# Shaping a nanobody against a bacterial acetyltransferase

The target is ribosomal protein S18-alanine N-acetyltransferase from Oceanospirillaceae, or possibly one domain of it. The site spans a helix face, neighbouring strands and a loop near the C-terminus.

Target sequence: METSSSIKKRPIDCTVRFAQKSDLNDILRVEQTGYPFPWSQGVFQDCFKPNYYFLVLESSAIGLMGYSVVSNIVGEAHLLNICIDDKFREQGFGQYLLEQTIAHCISDACELMLLEVRVSNGSAIHLYQKLGFTELGIRKNYYPGEGGREDALVLQLPLIQTKIDERV

Starting nanobody: QVQLAESGGGLVQPGGSLRLSCSASGGSSTVVIMGWYRQAPGKQRELVASILLDVLSKTNYADSVKGRFTISRDNVEKRVYLEMNNLKPEDTAVYYCNARTVLRSYWGQGTQVTVSS

All structures here are predicted, and each verdict on binding is computed from them rather than measured. Numbering is sequential along each chain, not an antibody scheme, and every replacement is in the binder.

## CDR2 and the helix face

What do L52I, L53V and K58R do to the starting design?

Result: Computed binding goes up, and this variant becomes the current lead. Ile52 keeps leucine's contacts with target Ala103 and His104, and Arg58 preserves the salt bridge to target Asp108. As the pose shifts, Val53 gains a backbone hydrogen bond to target Gln100, and binder Asp54 trades its bond to target His104 for bonds to Tyr96 and the Val16 backbone. No single replacement can be credited.

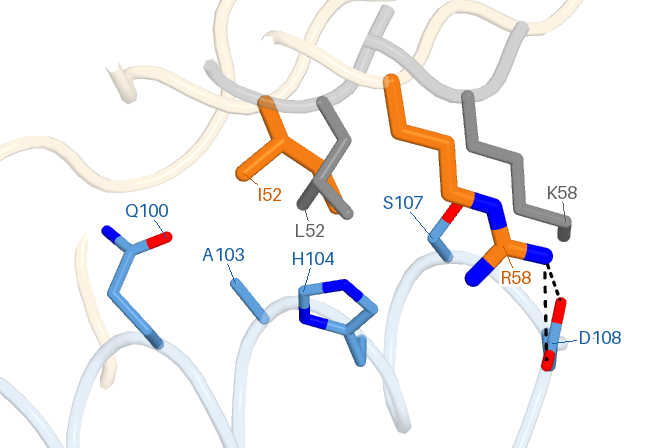
L52I and K58R near target Ala103, His104 and Asp108, with old side chains gray, new ones orange and target residues blue. Here and below, any dashes link polar atoms that lie close in one sampled model; the text follows the consensus of the predictions, so the two can differ.

How do I52L, D54Y and L103E fare?

Result: The calculation strongly disfavors them and finds no reliable pose. Tyrosine may be too bulky where Asp54 bonds to target Thr15, Val16 and Tyr96, while glutamate brings charge near target Leu131.

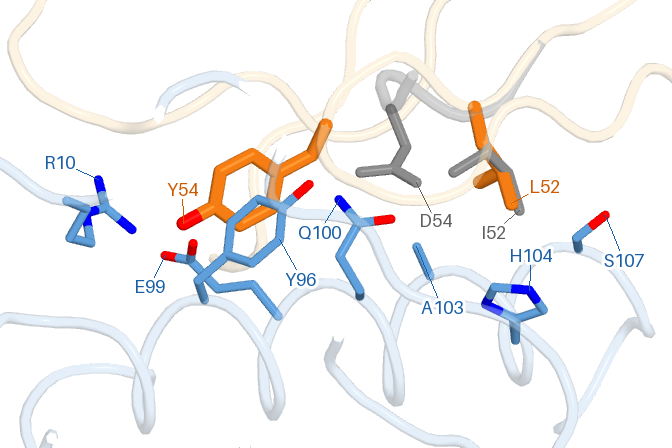
D54Y and I52L laid onto the lead's pose, near target Tyr96, Gln100 and His104.

What about I52T, V53I and S105T?

Result: This variant is far less likely to bind, by the model. Its placement is uncertain, but the smaller, polar threonine may cover target Ala103 and His104 less well than Ile52 does.

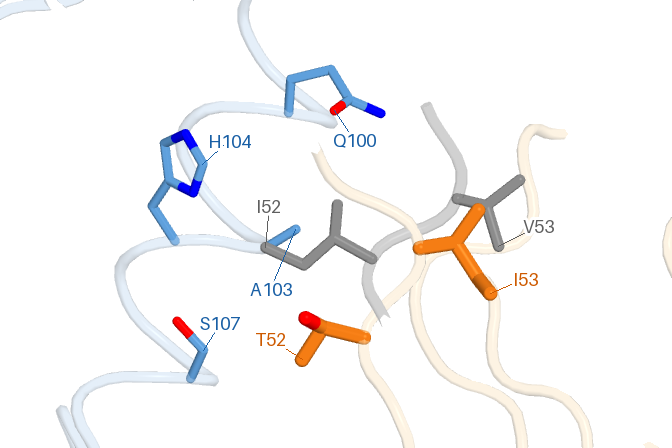
I52T and V53I beside target Gln100, Ala103 and His104.

## CDR1, CDR3 and the target's C-terminal loop

What follows from V32I, R100M and S105Q?

Result: The set is predicted to be helpful and is carried forward. In a shifted pose, Met100 exchanges arginine's hydrogen bond to the target Leu159 backbone for packing against Ile160 and Thr162. Gln105 also reaches target Ile160, Ile32 stays on target Ala103, and framework Tyr37 engages target Thr162 and Ile164. Better coverage of the loop may explain the shared gain.

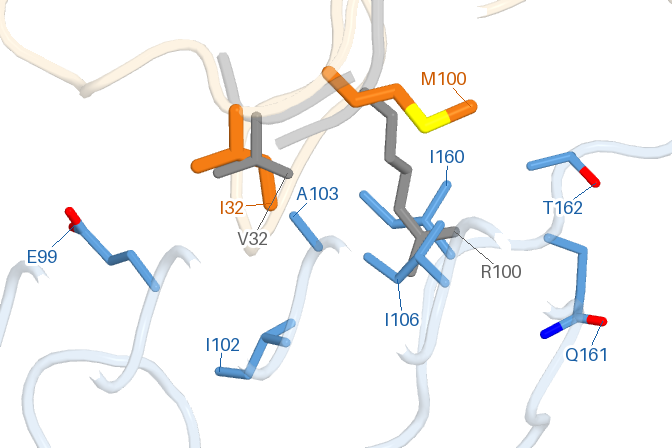
R100M and V32I with target Ala103, Ile160 and Thr162.

How does the lead respond to I33V and L103P?

Result: Computed binding drops steeply, leaving no dependable pose. Valine shortens a side chain resting on target Ala103 and Ile106, and proline may distort CDR3 where Leu103 meets target Gly132. Either could be responsible.

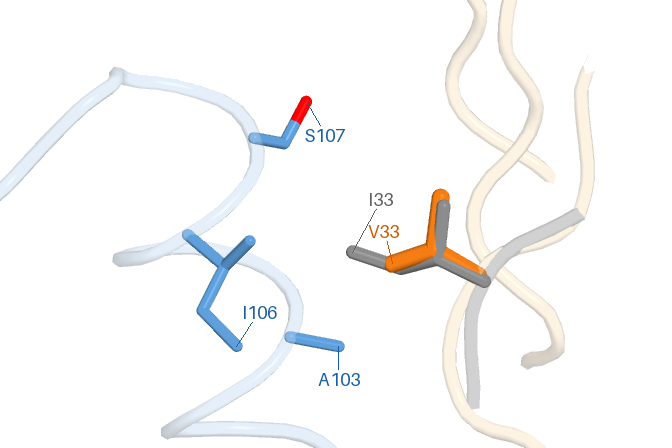
I33V laid onto the lead's pose, by target Ala103, Ile106 and Ser107.

## The CDR2 hydrogen bonds and the interface rim

What happens with G27L, I52Y and D54T?

Result: Together they are predicted to be very harmful, and the model cannot place the binder with confidence. Gly27 has no stable target contact, so likelier causes are tyrosine crowding the helix and threonine failing to reproduce Asp54's bonds to target Val16 and Tyr96.

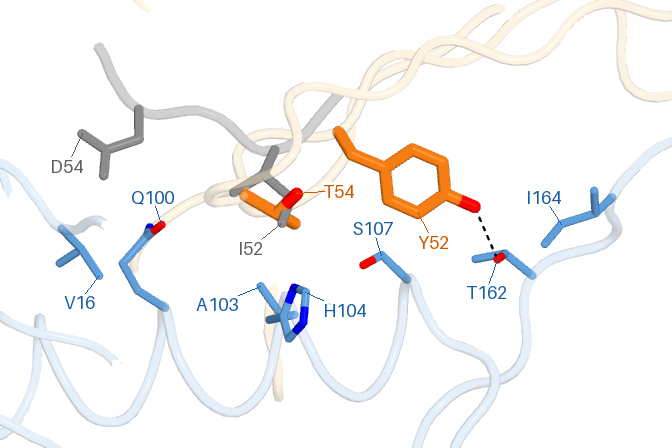
I52Y and D54T near target Val16, Gln100 and His104.

What is the effect of S57G and R104S?

Result: The calculation favors the pair, and both join the lead. Position 57 still makes no lasting contact, and binder Ser104 only grazes target Ile160, as arginine does. Binder Asp54 gains a hydrogen bond to target Thr15, but the replaced residues' own contacts do not explain the improvement.

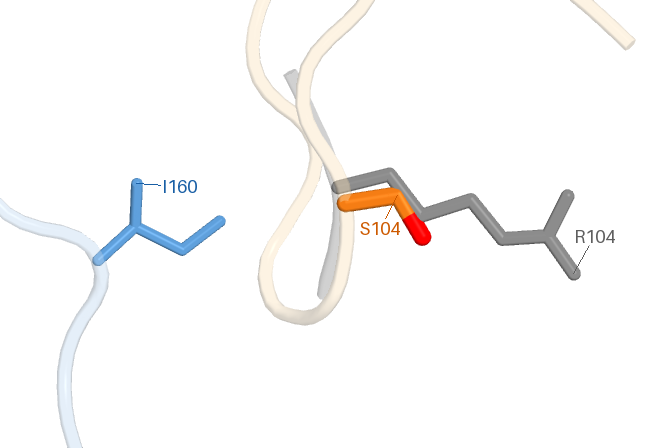
R104S beside target Ile160.

Where do D54L and Q105R take the design?

Result: Computed binding goes far down, with no trustworthy pose. Leucine's side chain cannot form Asp54's hydrogen bonds, a plausible cause, although arginine may also fit poorly against target Ile160.

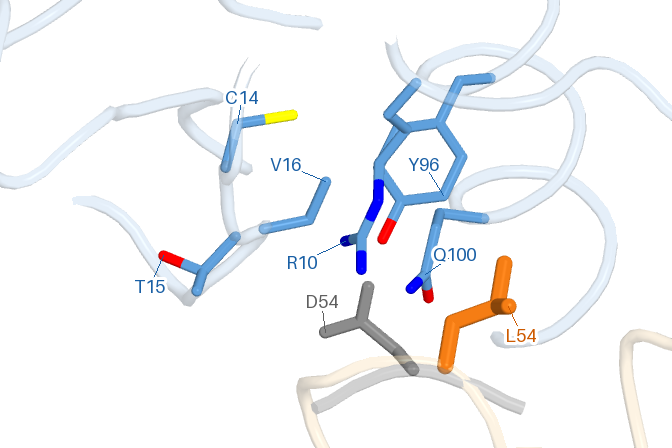
D54L among target Thr15, Val16, Tyr96 and Gln100.

How do I32V, D54S and S104K compare with the lead?

Result: The variant is less likely to bind, by the model. Val32 retains contact with target Glu99 and Ala103, and Lys104 remains peripheral. Ser54 merely brushes target Tyr96 and Gln100, so the loss of aspartate's hydrogen bonds seems the best explanation.

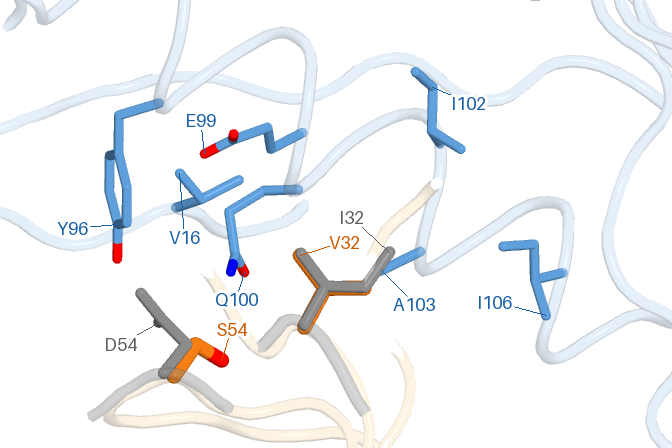
D54S and I32V with target Tyr96, Glu99, Gln100 and Ala103.

What does L103T do alone?

Result: It is predicted to be harmless but no real help, so the lead keeps Leu103. Threonine loosens the contact with target Gly132, while binder Val102 picks up target Leu131. A large hydrophobic side chain appears unnecessary here.

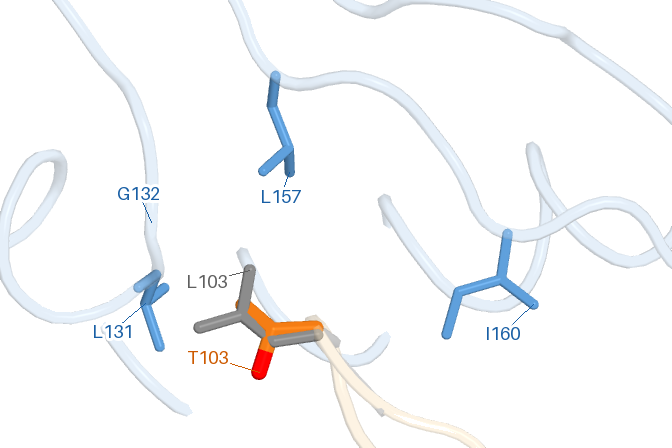
L103T near target Leu131, Gly132 and Ile160.

## Around target Thr15 and across the site

What comes of V55R, R58L and L103E?

Result: They are heavily disfavored by the calculation, and no convincing pose emerges. Leu58 cannot keep the salt bridge to target Asp108, and the other replacements put charges in place of nonpolar side chains. Their effects cannot be separated.

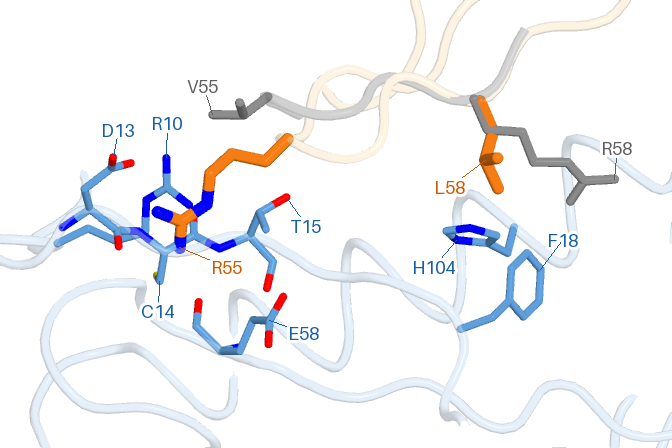
V55R and R58L laid onto the lead's pose, near target Asp13, Thr15 and His104.

And V55P by itself?

Result: Computed binding rises sharply, making this the current lead. Valine only skims target Asp13, Cys14 and Thr15, whereas proline settles against Thr15. Its ring restricts the backbone and may hold neighbouring Asp54 in a good bonding position.

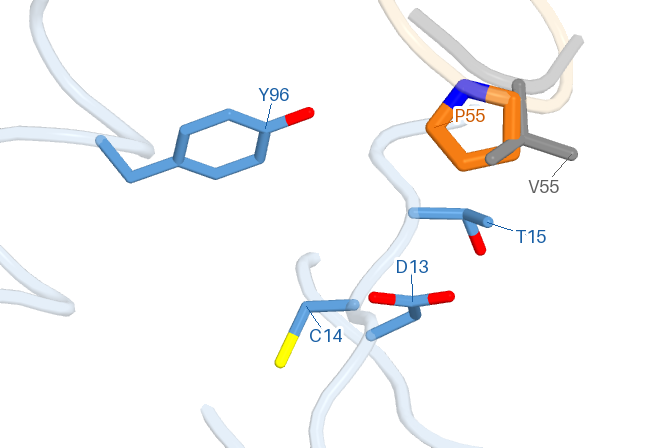
V55P beside target Asp13, Cys14 and Thr15.

What if P55V and M100R are made together?

Result: The pair is predicted to be very harmful. Val55 still touches target Thr15, while Arg100 leaves target Ile160 for Ile106, Gln161 and the Leu159 backbone. The pose shifts, and binder Asp54 loses its bonds to target Val16 and Tyr96. This fits a supporting role for proline, though arginine may contribute to the loss.

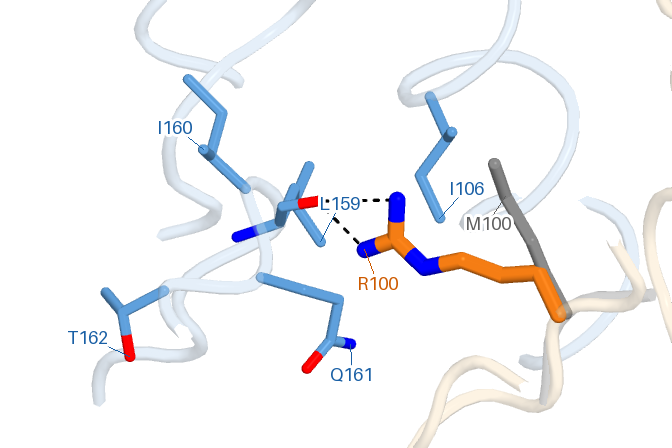
M100R with target Ile106, Leu159, Ile160 and Gln161.

How does D54E fare on its own?

Result: By the model, the variant is much less likely to bind. Glutamate keeps the hydrogen bonds to target Val16 and Tyr96 but loses contact with Gln100, and binder Ile32 parts from target Glu99. These modest changes hardly explain so large a drop; the longer side chain may make the same bonds under strain.

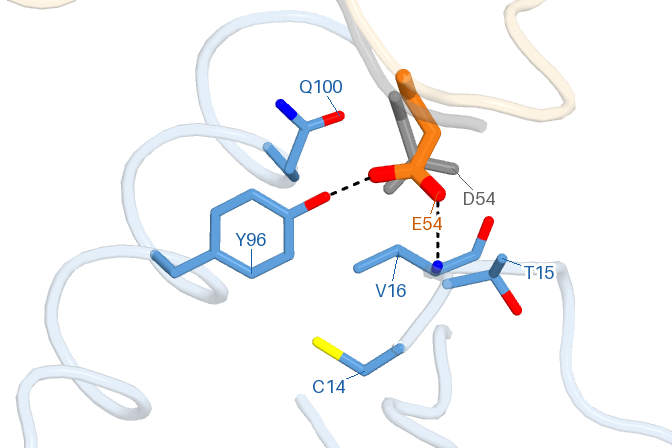
D54E among target Thr15, Val16, Tyr96 and Gln100.

What do I52Q, D54M and Q105I bring?

Result: Computed binding falls a long way, and the pose is unresolved. Methionine removes Asp54's carboxylate, and Gln52 puts a polar group where isoleucine covers target Ala103. Both plausibly hurt, while the effect of Ile105 near target Ile160 is unknown.

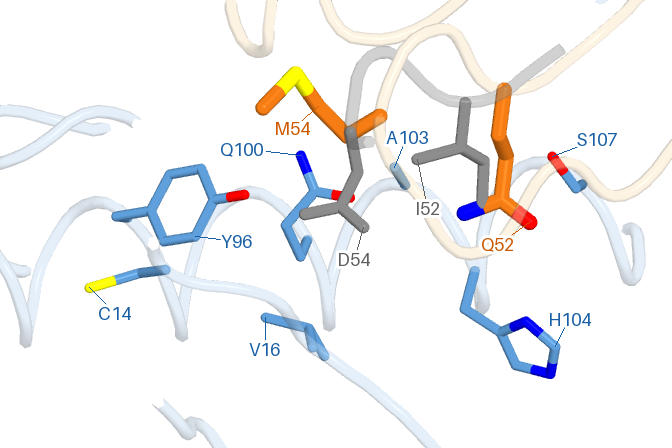
D54M and I52Q near target Val16, Tyr96, Ala103 and His104.

## The whole interface

The best design is the V55P variant, with predicted binding far above the start. It carries V32I, L52I, L53V, V55P, S57G, K58R, R100M, R104S and S105Q.

Final sequence: QVQLAESGGGLVQPGGSLRLSCSASGGSSTVIIMGWYRQAPGKQRELVASIIVDPLGRTNYADSVKGRFTISRDNVEKRVYLEMNNLKPEDTAVYYCNAMTVLSQYWGQGTQVTVSS

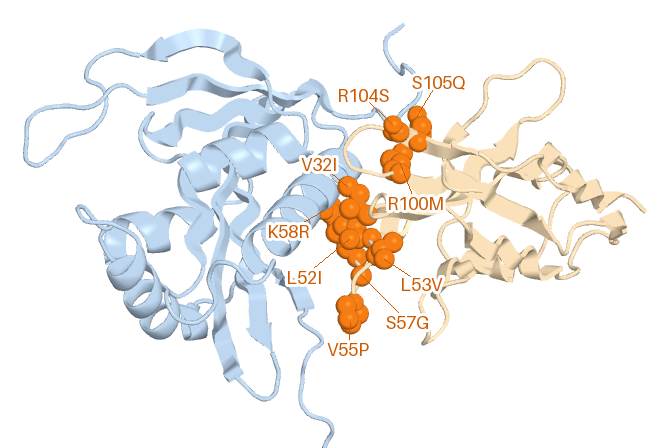
The final complex, with the target pale blue, the binder pale orange and side chains that differ from the start as orange spheres.

The predictions most clearly favor binder Asp54, a short carboxylate bonding to target Tyr96 and the Val16 backbone, followed by rigid Pro55 against target Thr15. Single replacements support both choices.

On the evidence of combined replacements, they also favor branched hydrophobic Ile32, Ile33 and Ile52 around target Ala103, a positive side chain at binder position 58 facing target Asp108, and uncharged Met100 and Gln105 against target Ile160. Binder position 103 accepts leucine or threonine.

The calculations argue against replacing Asp54, even with glutamate. They also disfavor variants with polar or aromatic residues at binder position 52, valine at 33, leucine at 58, or glutamate or proline at 103, although none of these is tested alone.